Client: My target is an Asp23/Gls24 family envelope stress response protein from Nocardioides: MSSPPSSPTTPADAAGSEPADRVAAAVLAVAGVDGLHGGAHGEVATYLPGRRVVGVRLRDPGCAVHVVLAWGVPIAGTAELVRRAVNGLVAGPVDVTIEDVSPPTVPAGPAS

My starting binder is an antibody Fv, numbered sequentially along each chain: VH: QITLKESGPTLVKPTQTLTLTCTVSGFSLTSWEVHWIRQPPGKALEWLGVIRRNGRTQYNAAFMSRLTITKDNSKNQVVLTMNNMDPVDTATYYCARHLYGSTAFGYWGQGTLVTVSS VL: DIQMTQSPSSLSASVGDRVTITCKASQDISNYLAWYQQKPGKAPKLLIYDASSRATGVPDRFSGSGYGTDFTFTISSLQPEDIATYFCQQNAGYPFTFGQGTKLEIK

The predicted pose of the binder on its target:
């Protein structure tokens, strides 16, 4: 995995100064990520003054992120891209969880 | 058969707002995301943004101040709105869908050329 | 943003020649690299995805290889119908970015 440069052009650099915001922005920039997910009971978050960052739990060390993937994207490969993006920002182990709290409303057609 | 087709005006004056519609068939917008890409004449393709199945969007930062993508799932339509058009925005505009199993674009509309001039 | 640098910008070759086009990403994109063919006035056509997988219906003469930052697209035996511009694209992260293209001509 290439390390992110110190350049301000990465999505994490654009998100601001809080570590959880930078992680969330980096995760959302991964192709095939539909969004961040707070877990079955909203328990996965980082709490900040007056707000929370859903789907990001910072640890000491490491990080857990919970994501929803777009339909029809490569699941294992997308999870690995998420892990790499977060590893560029957070020391320690990164746990990526793919949340699937309901089936798609309308199945996609097969790939041609 | 999976198809996408762009429609809208072909000539826009500077400062006006462009509205393009991508009409899709053979797949559901409740399950699949749709992307917008443009190509200025003789130049590289530029990714503009995506609208996801849940209606959330991601935009290219270079355009995000004047770009909005919306959709109507029941009408099979994805709408691109770009404000404050300039002659440098002259391009062929495409909508596209990725493959099953990859985020590479396997399905493209035929494109519509939008010319921005007085 | 991930910059995609493609070379050469143009290329002239004879029918039957082996043609090679390269693409370099400014950061590691794993195998999230696609190659497209575009003929004048037409939409891009996907040839290769995941760096080396041929899309459905694409002839065997088209191939791709690479991982990380350095990628190669090859036409093993150039045919007259292969006159087109060829683009690489990274599809690992937003914004998706494209190479500037290689215009291929038959001499």
């Amino acid at each position: 995995m290439s390390s992110p440069p110190s350049s301000p052009t990465t999505p994490a650099d654009a998100a601001g100064s809080e570590p959880a915001d930078r992680v969330a922005a980096a995760v959302l920039a991964v192709a095939g990520v539909d969004g961040l997910h707070g877990g079955a009971h909203g328990e996965v978050a980082t709490y900040l003054p007056g707000r929370r960052v859903v789907g990001v739990r910072l640890r000491d060390p490491g990080c857990a992120v919970h994501v929803v993937l777009a339909w029809g994207v490569p699941i294992a490969g997308t999870a690995e891209l998420v892990r790499r993006a977060v590893n560029g920002l957070v020391a320690g182990p990164v746990d990526v969880t793919i949340e699937d709290v309901s089936p798609p409303t309308v199945p996609a057609g097969p790939a041609s | 058969q999976i198809t996408l087709k762009e429609s809208g005006p072909t000539l826009v004056k500077p400062t006006q707002t462009l509205t393009l519609t991508c009409t899709v068939s053979g797949f559901s917008l409740t399950s699949w995301e749709v992307h917008w890409i443009r190509q200025p004449p003789g130049k590289a393709l530029e990714w503009l943004g995506v609208i996801r199945r849940n209606g959330r969007t991601q935009y290219n930062a270079a355009f995000m101040s004047r770009l909005t993508i919306t959709k109507d799932n029941s009408k099979n339509q994805v709408v691109l709105t770009m404000n404050n058009m300039d002659p440098v925005d002259t391009a062929t505009y495409y909508c596209a869908r990725h493959l099953y199993g990859s985020t590479a674009f396997g399905y493209w509309g035929q494109g519509t050329l939008v010319t921005v001039s007085s | 943003d991930i910059q995609m640098t493609q070379s050469p910008s143009s290329l002239s070759a004879s029918v039957g020649d082996r043609v090679t086009i390269t693409c370099k990403a400014s950061q590691d994109i794993s195998n999230y690299l696609a190659w497209y063919q575009q003929k004048p006035g037409k939409a891009p056509k996907l040839l290769i995805y995941d760096a080396s997988s041929r899309a459905t219906g694409v002839p065997d003469r088209f191939s791709g290889s690479g991982y990380g930052t350095d990628f190669t697209f090859t036409i093993s035996s150039l045919q007259p119908e292969d006159i087109a511009t060829y683009f690489c694209q990274q599809n690992a992260g937003y914004p998706f970015t494209f190479g500037q293209g290689t215009k291929l001509e038959i001499k």

Where does it sit?

Consultant: The site spans target residues L28 to D34 and V68 to P74, plus a helix bearing G77, T78, L81 and R84. All structures and outcomes here are computed predictions, untested by experiment. Each round is compared with the template, the best design so far.

Client: Round one changes VH Q to I at position 58 and VH Y to H at position 107. What happens?

Consultant: VH Q58 grazes target L28 and A29, while VH Y107 has no lasting contact. The pair ranks worse and is dropped. No reliable pose emerges to show which mutation is responsible.

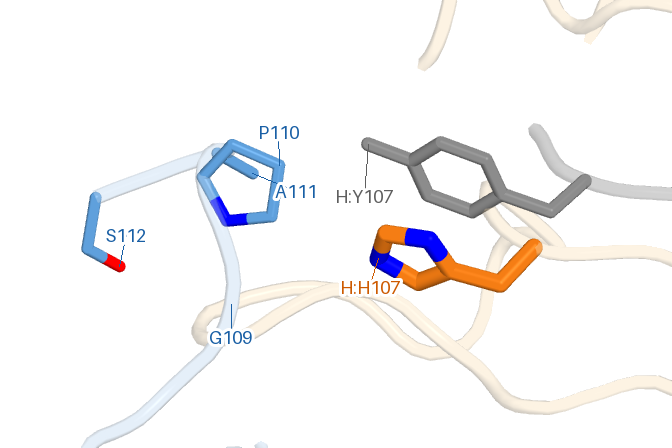
VH Y to H at position 107 near target G109 to S112, with the old side chain gray, the new orange and the target blue. In every panel, a dashed line is a polar contact in that particular model; the description keeps to bonds found in a majority of the models.

Client: What about VH Y to F at position 100?

Consultant: This CDR-H3 tyrosine rests against target W71 and G72. The ranking hardly moves, so tyrosine stays. Phenylalanine packs the same way, suggesting that the hydroxyl adds little.

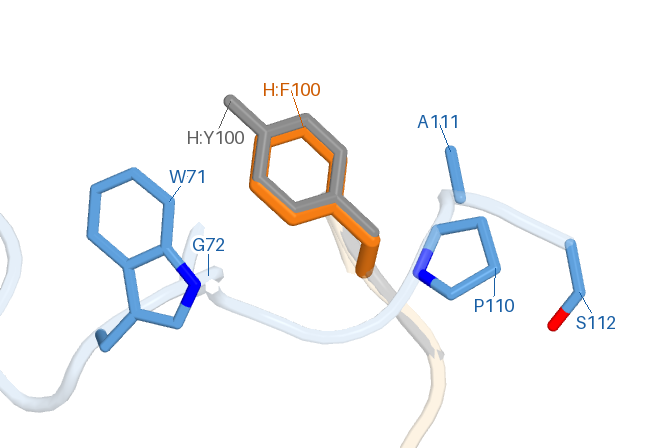
VH Y to F at position 100, beside target W71 and G72.

Client: And VH R to L at position 53?

Consultant: This CDR-H2 arginine forms a salt bridge with target D34 and a hydrogen bond to the target L69 backbone. Leucine ranks far lower, with no dependable pose. Its side chain can make neither interaction, which probably explains the drop.

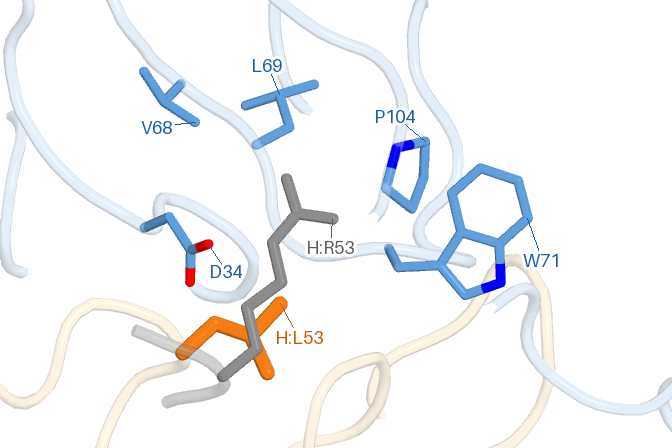
VH R to L at position 53, overlaid on the template's pose near target D34 and L69.

Client: How does VL A to M at position 92 fare?

Consultant: The alanine, in CDR-L3, shares a backbone hydrogen bond with target A31. Methionine ranks far higher and enters the template. It keeps that bond and reaches target L81 and R84, so its long nonpolar chain likely fills space against the helix. VL D28 also gains a backbone hydrogen bond to target R84, while VL Y32 and VL Y67 lose their bonds to target G77 and R84, respectively.

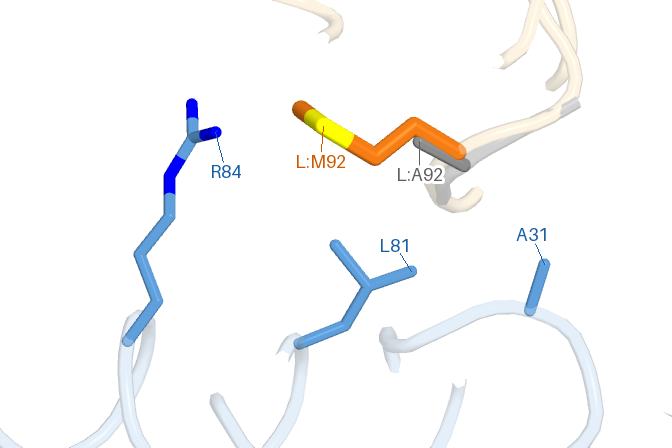
VL A to M at position 92, with target A31, L81 and R84.

Client: What of VH R to N at position 56 with VH Q to G at position 58?

Consultant: VH R56 brushes target D34 and G35, and VH Q58 skims target L28 and A29. Together the mutations rank better, and both are carried forward. The asparagine only grazes target D34, the glycine has no steady partner, and VL Y32 regains its bond to target G77. The local contacts don't explain the gain, and neither mutation can be credited alone.

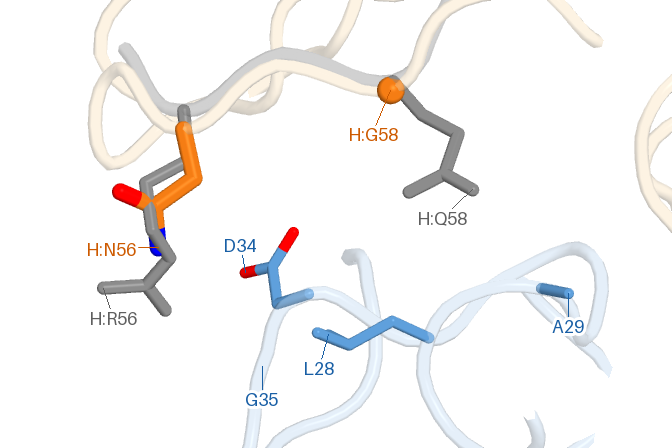
VH R to N at position 56 and Q to G at position 58, near target L28, A29, D34 and G35.

Client: And VH R to S at position 52?

Consultant: This arginine lies against target D34 and donates hydrogen bonds to the backbone of target L28 and V33. Serine is predicted to destabilize the complex greatly. Its pose is uncertain, but it is presumably too short to bridge those residues.

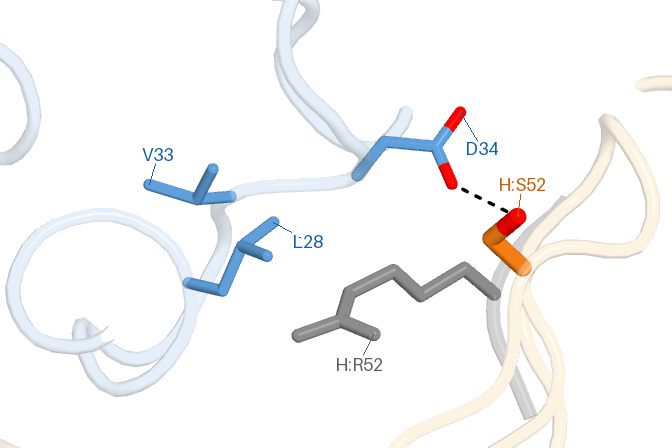
VH R to S at position 52, with target L28, V33 and D34.

Client: What does VL F to Y at position 96 do?

Consultant: The ring sits against target A31. The variant ranks about level, leaving the template unchanged. Tyrosine keeps that contact, apparently gaining nothing from its hydroxyl.

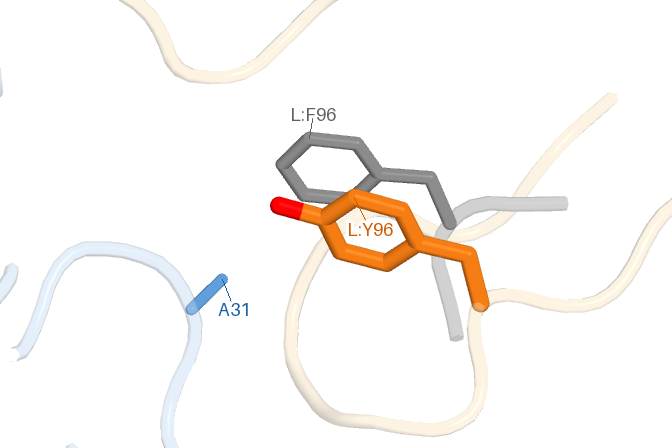
VL F to Y at position 96, beside target A31.

Client: How about VH R to Y at position 52 with VH Y to I at position 100?

Consultant: The arginine engages target L28, V33 and D34, and the tyrosine covers target W71 and G72. This combination is computed to be highly unfavorable and cannot be placed reliably. Losing the arginine might suffice, given the serine result, but isoleucine's share is unknown.

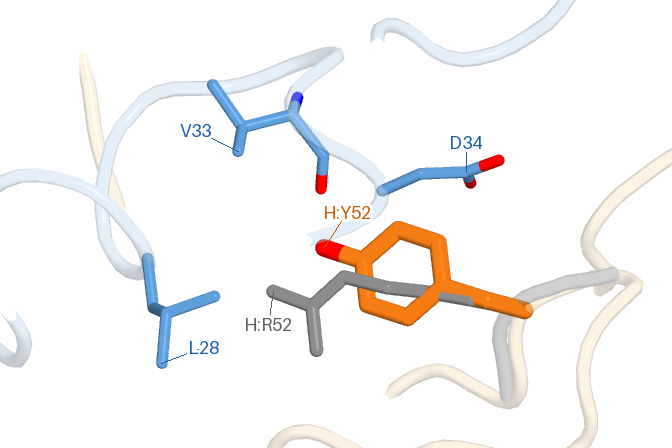
VH R to Y at position 52, overlaid on the template's pose near target L28, V33 and D34.

Client: And VH R to Q at position 53 with VL Y to I at position 32?

Consultant: VH R53 pairs with target D34 and bonds to the backbone of target L69 and S102. VL Y32 bonds to the target G77 backbone and leans on target L81. The variant ranks far worse. Glutamine still touches target D34 and bonds to target S102, but the salt bridge is gone. Isoleucine scarcely reaches target L81, and VL M92 loses its packing against target R84. Both mutations plausibly contribute.

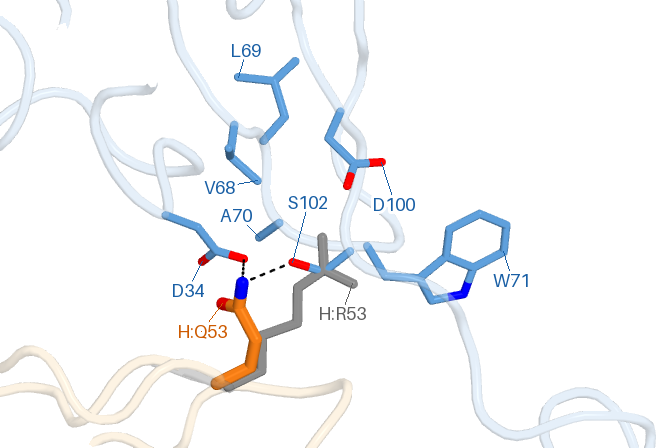
VH R to Q at position 53, with target D34, L69 and S102.

Client: What about VH T to R at position 103?

Consultant: The threonine nestles against target A31 and V73. Arginine ranks much lower. It keeps the first contact and loses the second, although it bonds to target T78 and VH H98 now meets target G72. This nonpolar patch probably suits a compact side chain better than a long, charged one.

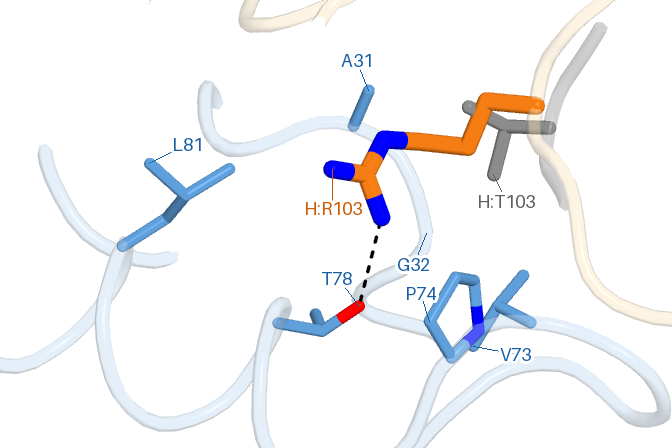
VH T to R at position 103, among target A31, V73 and T78.

Client: And VH G to R at position 101 with VL Y to W at position 94?

Consultant: The glycine shares a backbone hydrogen bond with target G72. The tyrosine shares one with target A29 and contacts target A29 and A31. The pair is computed to be strongly unfavorable, with no trustworthy pose. Added bulk may disrupt these close backbone approaches, though either mutation could be responsible.

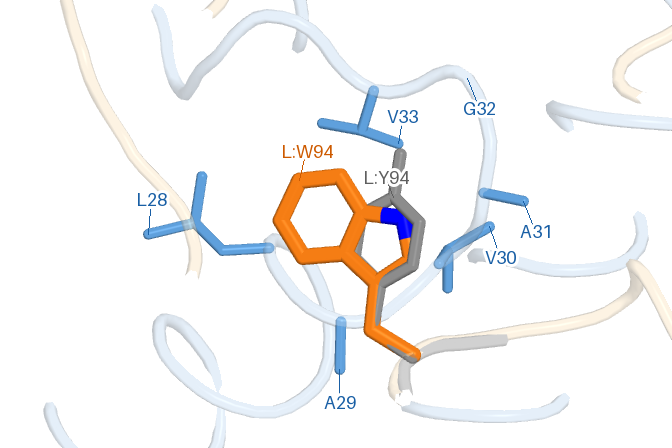
VL Y to W at position 94, overlaid on the template's pose near target A29 and A31.

Client: How does VH S to D at position 102 compare?

Consultant: The serine lightly touches target G72 and P74. Aspartate ranks far below the template and leaves the pose unresolved. A charge with no partner beside this uncharged loop may be costly.

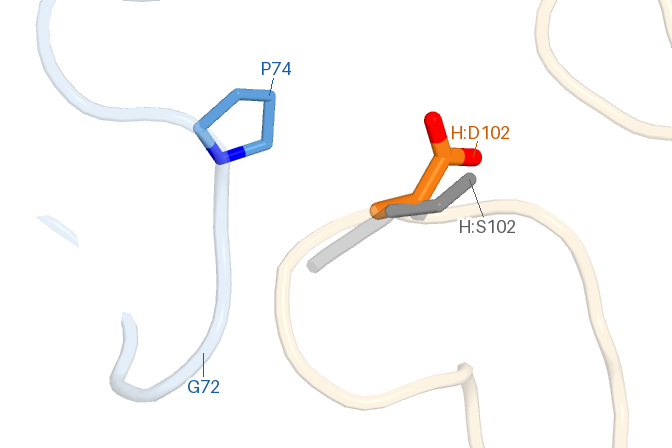
VH S to D at position 102, overlaid on the template's pose near target G72 and P74.

Client: What happens with VL M to A at position 92?

Consultant: Methionine bonds through its backbone to target A31 and presses on target L81 and R84. Alanine ranks lower, so methionine stays. Only the backbone bond survives, supporting the idea that the side chain's packing matters.

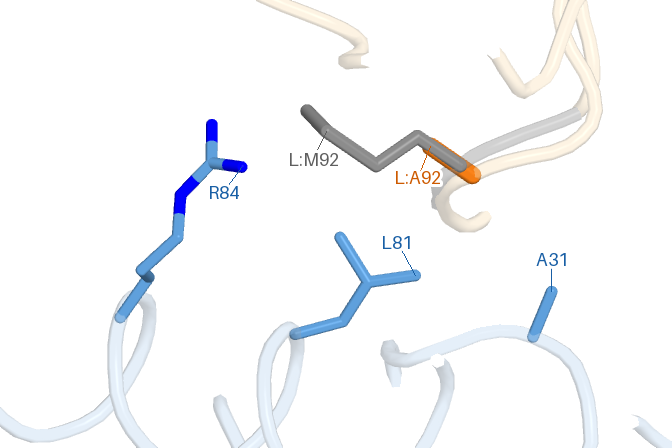
VL M to A at position 92, with target A31, L81 and R84.

Client: And VL G to L at position 93?

Consultant: The glycine makes only glancing contact with target A29 and A31. Leucine is predicted to stabilize the complex and joins the template. It settles against target V30, likely adding hydrophobic contact that glycine cannot offer.

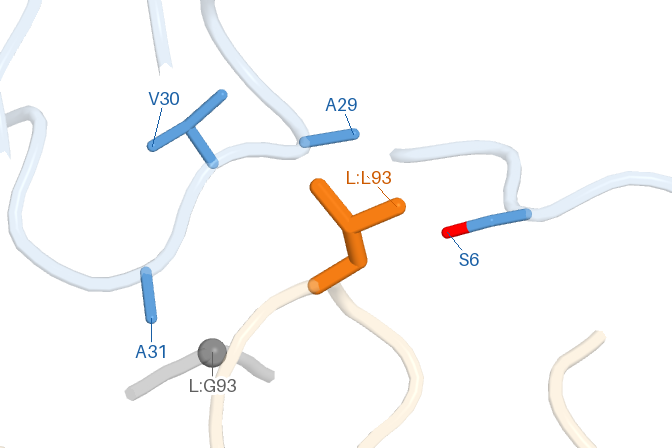
VL G to L at position 93, near target A29, V30 and A31.

Client: What about VH T to L at position 57?

Consultant: The threonine just brushes target T9. The ranking is essentially unchanged, and the template stands. The pose shifts, but leucine makes the same faint contact, suggesting a peripheral position.

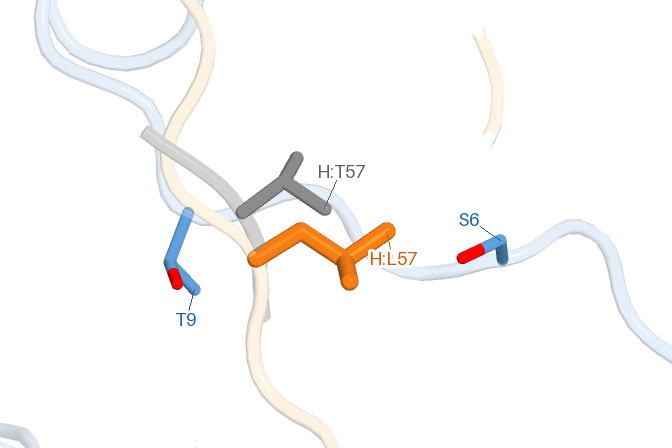
VH T to L at position 57, near target S6 and T9.

Client: Which design ranks best overall?

Consultant: The one carrying VH N56, VH G58, VL M92 and VL L93, which ranks far above the start: VH: QITLKESGPTLVKPTQTLTLTCTVSGFSLTSWEVHWIRQPPGKALEWLGVIRRNGNTGYNAAFMSRLTITKDNSKNQVVLTMNNMDPVDTATYYCARHLYGSTAFGYWGQGTLVTVSS VL: DIQMTQSPSSLSASVGDRVTITCKASQDISNYLAWYQQKPGKAPKLLIYDASSRATGVPDRFSGSGYGTDFTFTISSLQPEDIATYFCQQNMLYPFTFGQGTKLEIK

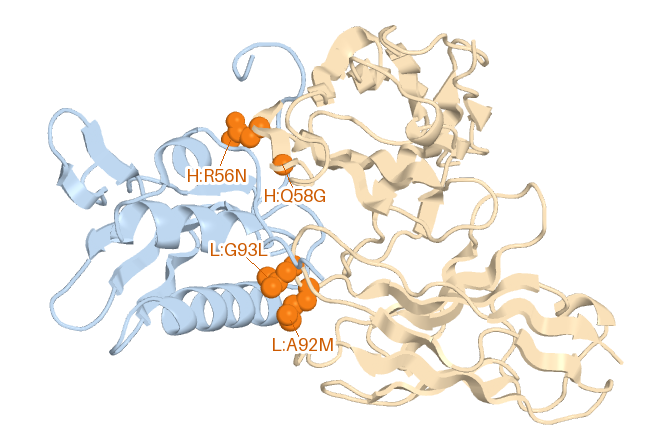
The final complex, with the target pale blue, the binder pale orange and side chains that differ from the start as orange spheres.

Client: So what does this target want from a binder?

Consultant: The predictions favor arginines at VH 52 and 53, to meet target D34 and nearby backbone. They favor sizeable nonpolar side chains in CDR-L3: VL M92 against target L81 and R84, and VL L93 against target V30. Either phenylalanine or tyrosine serves at VH 100 and VL 96, while compact threonine suits VH 103.

The best design also keeps the hydrogen bonds from VH G101, VL Y32 and VL Y94 to the target backbone, though these positions are only changed in pairs. The predictions argue against replacing either arginine, shrinking VL 92 to alanine, or putting aspartate at VH 102 or arginine at VH 103, beside the target's uncharged loop.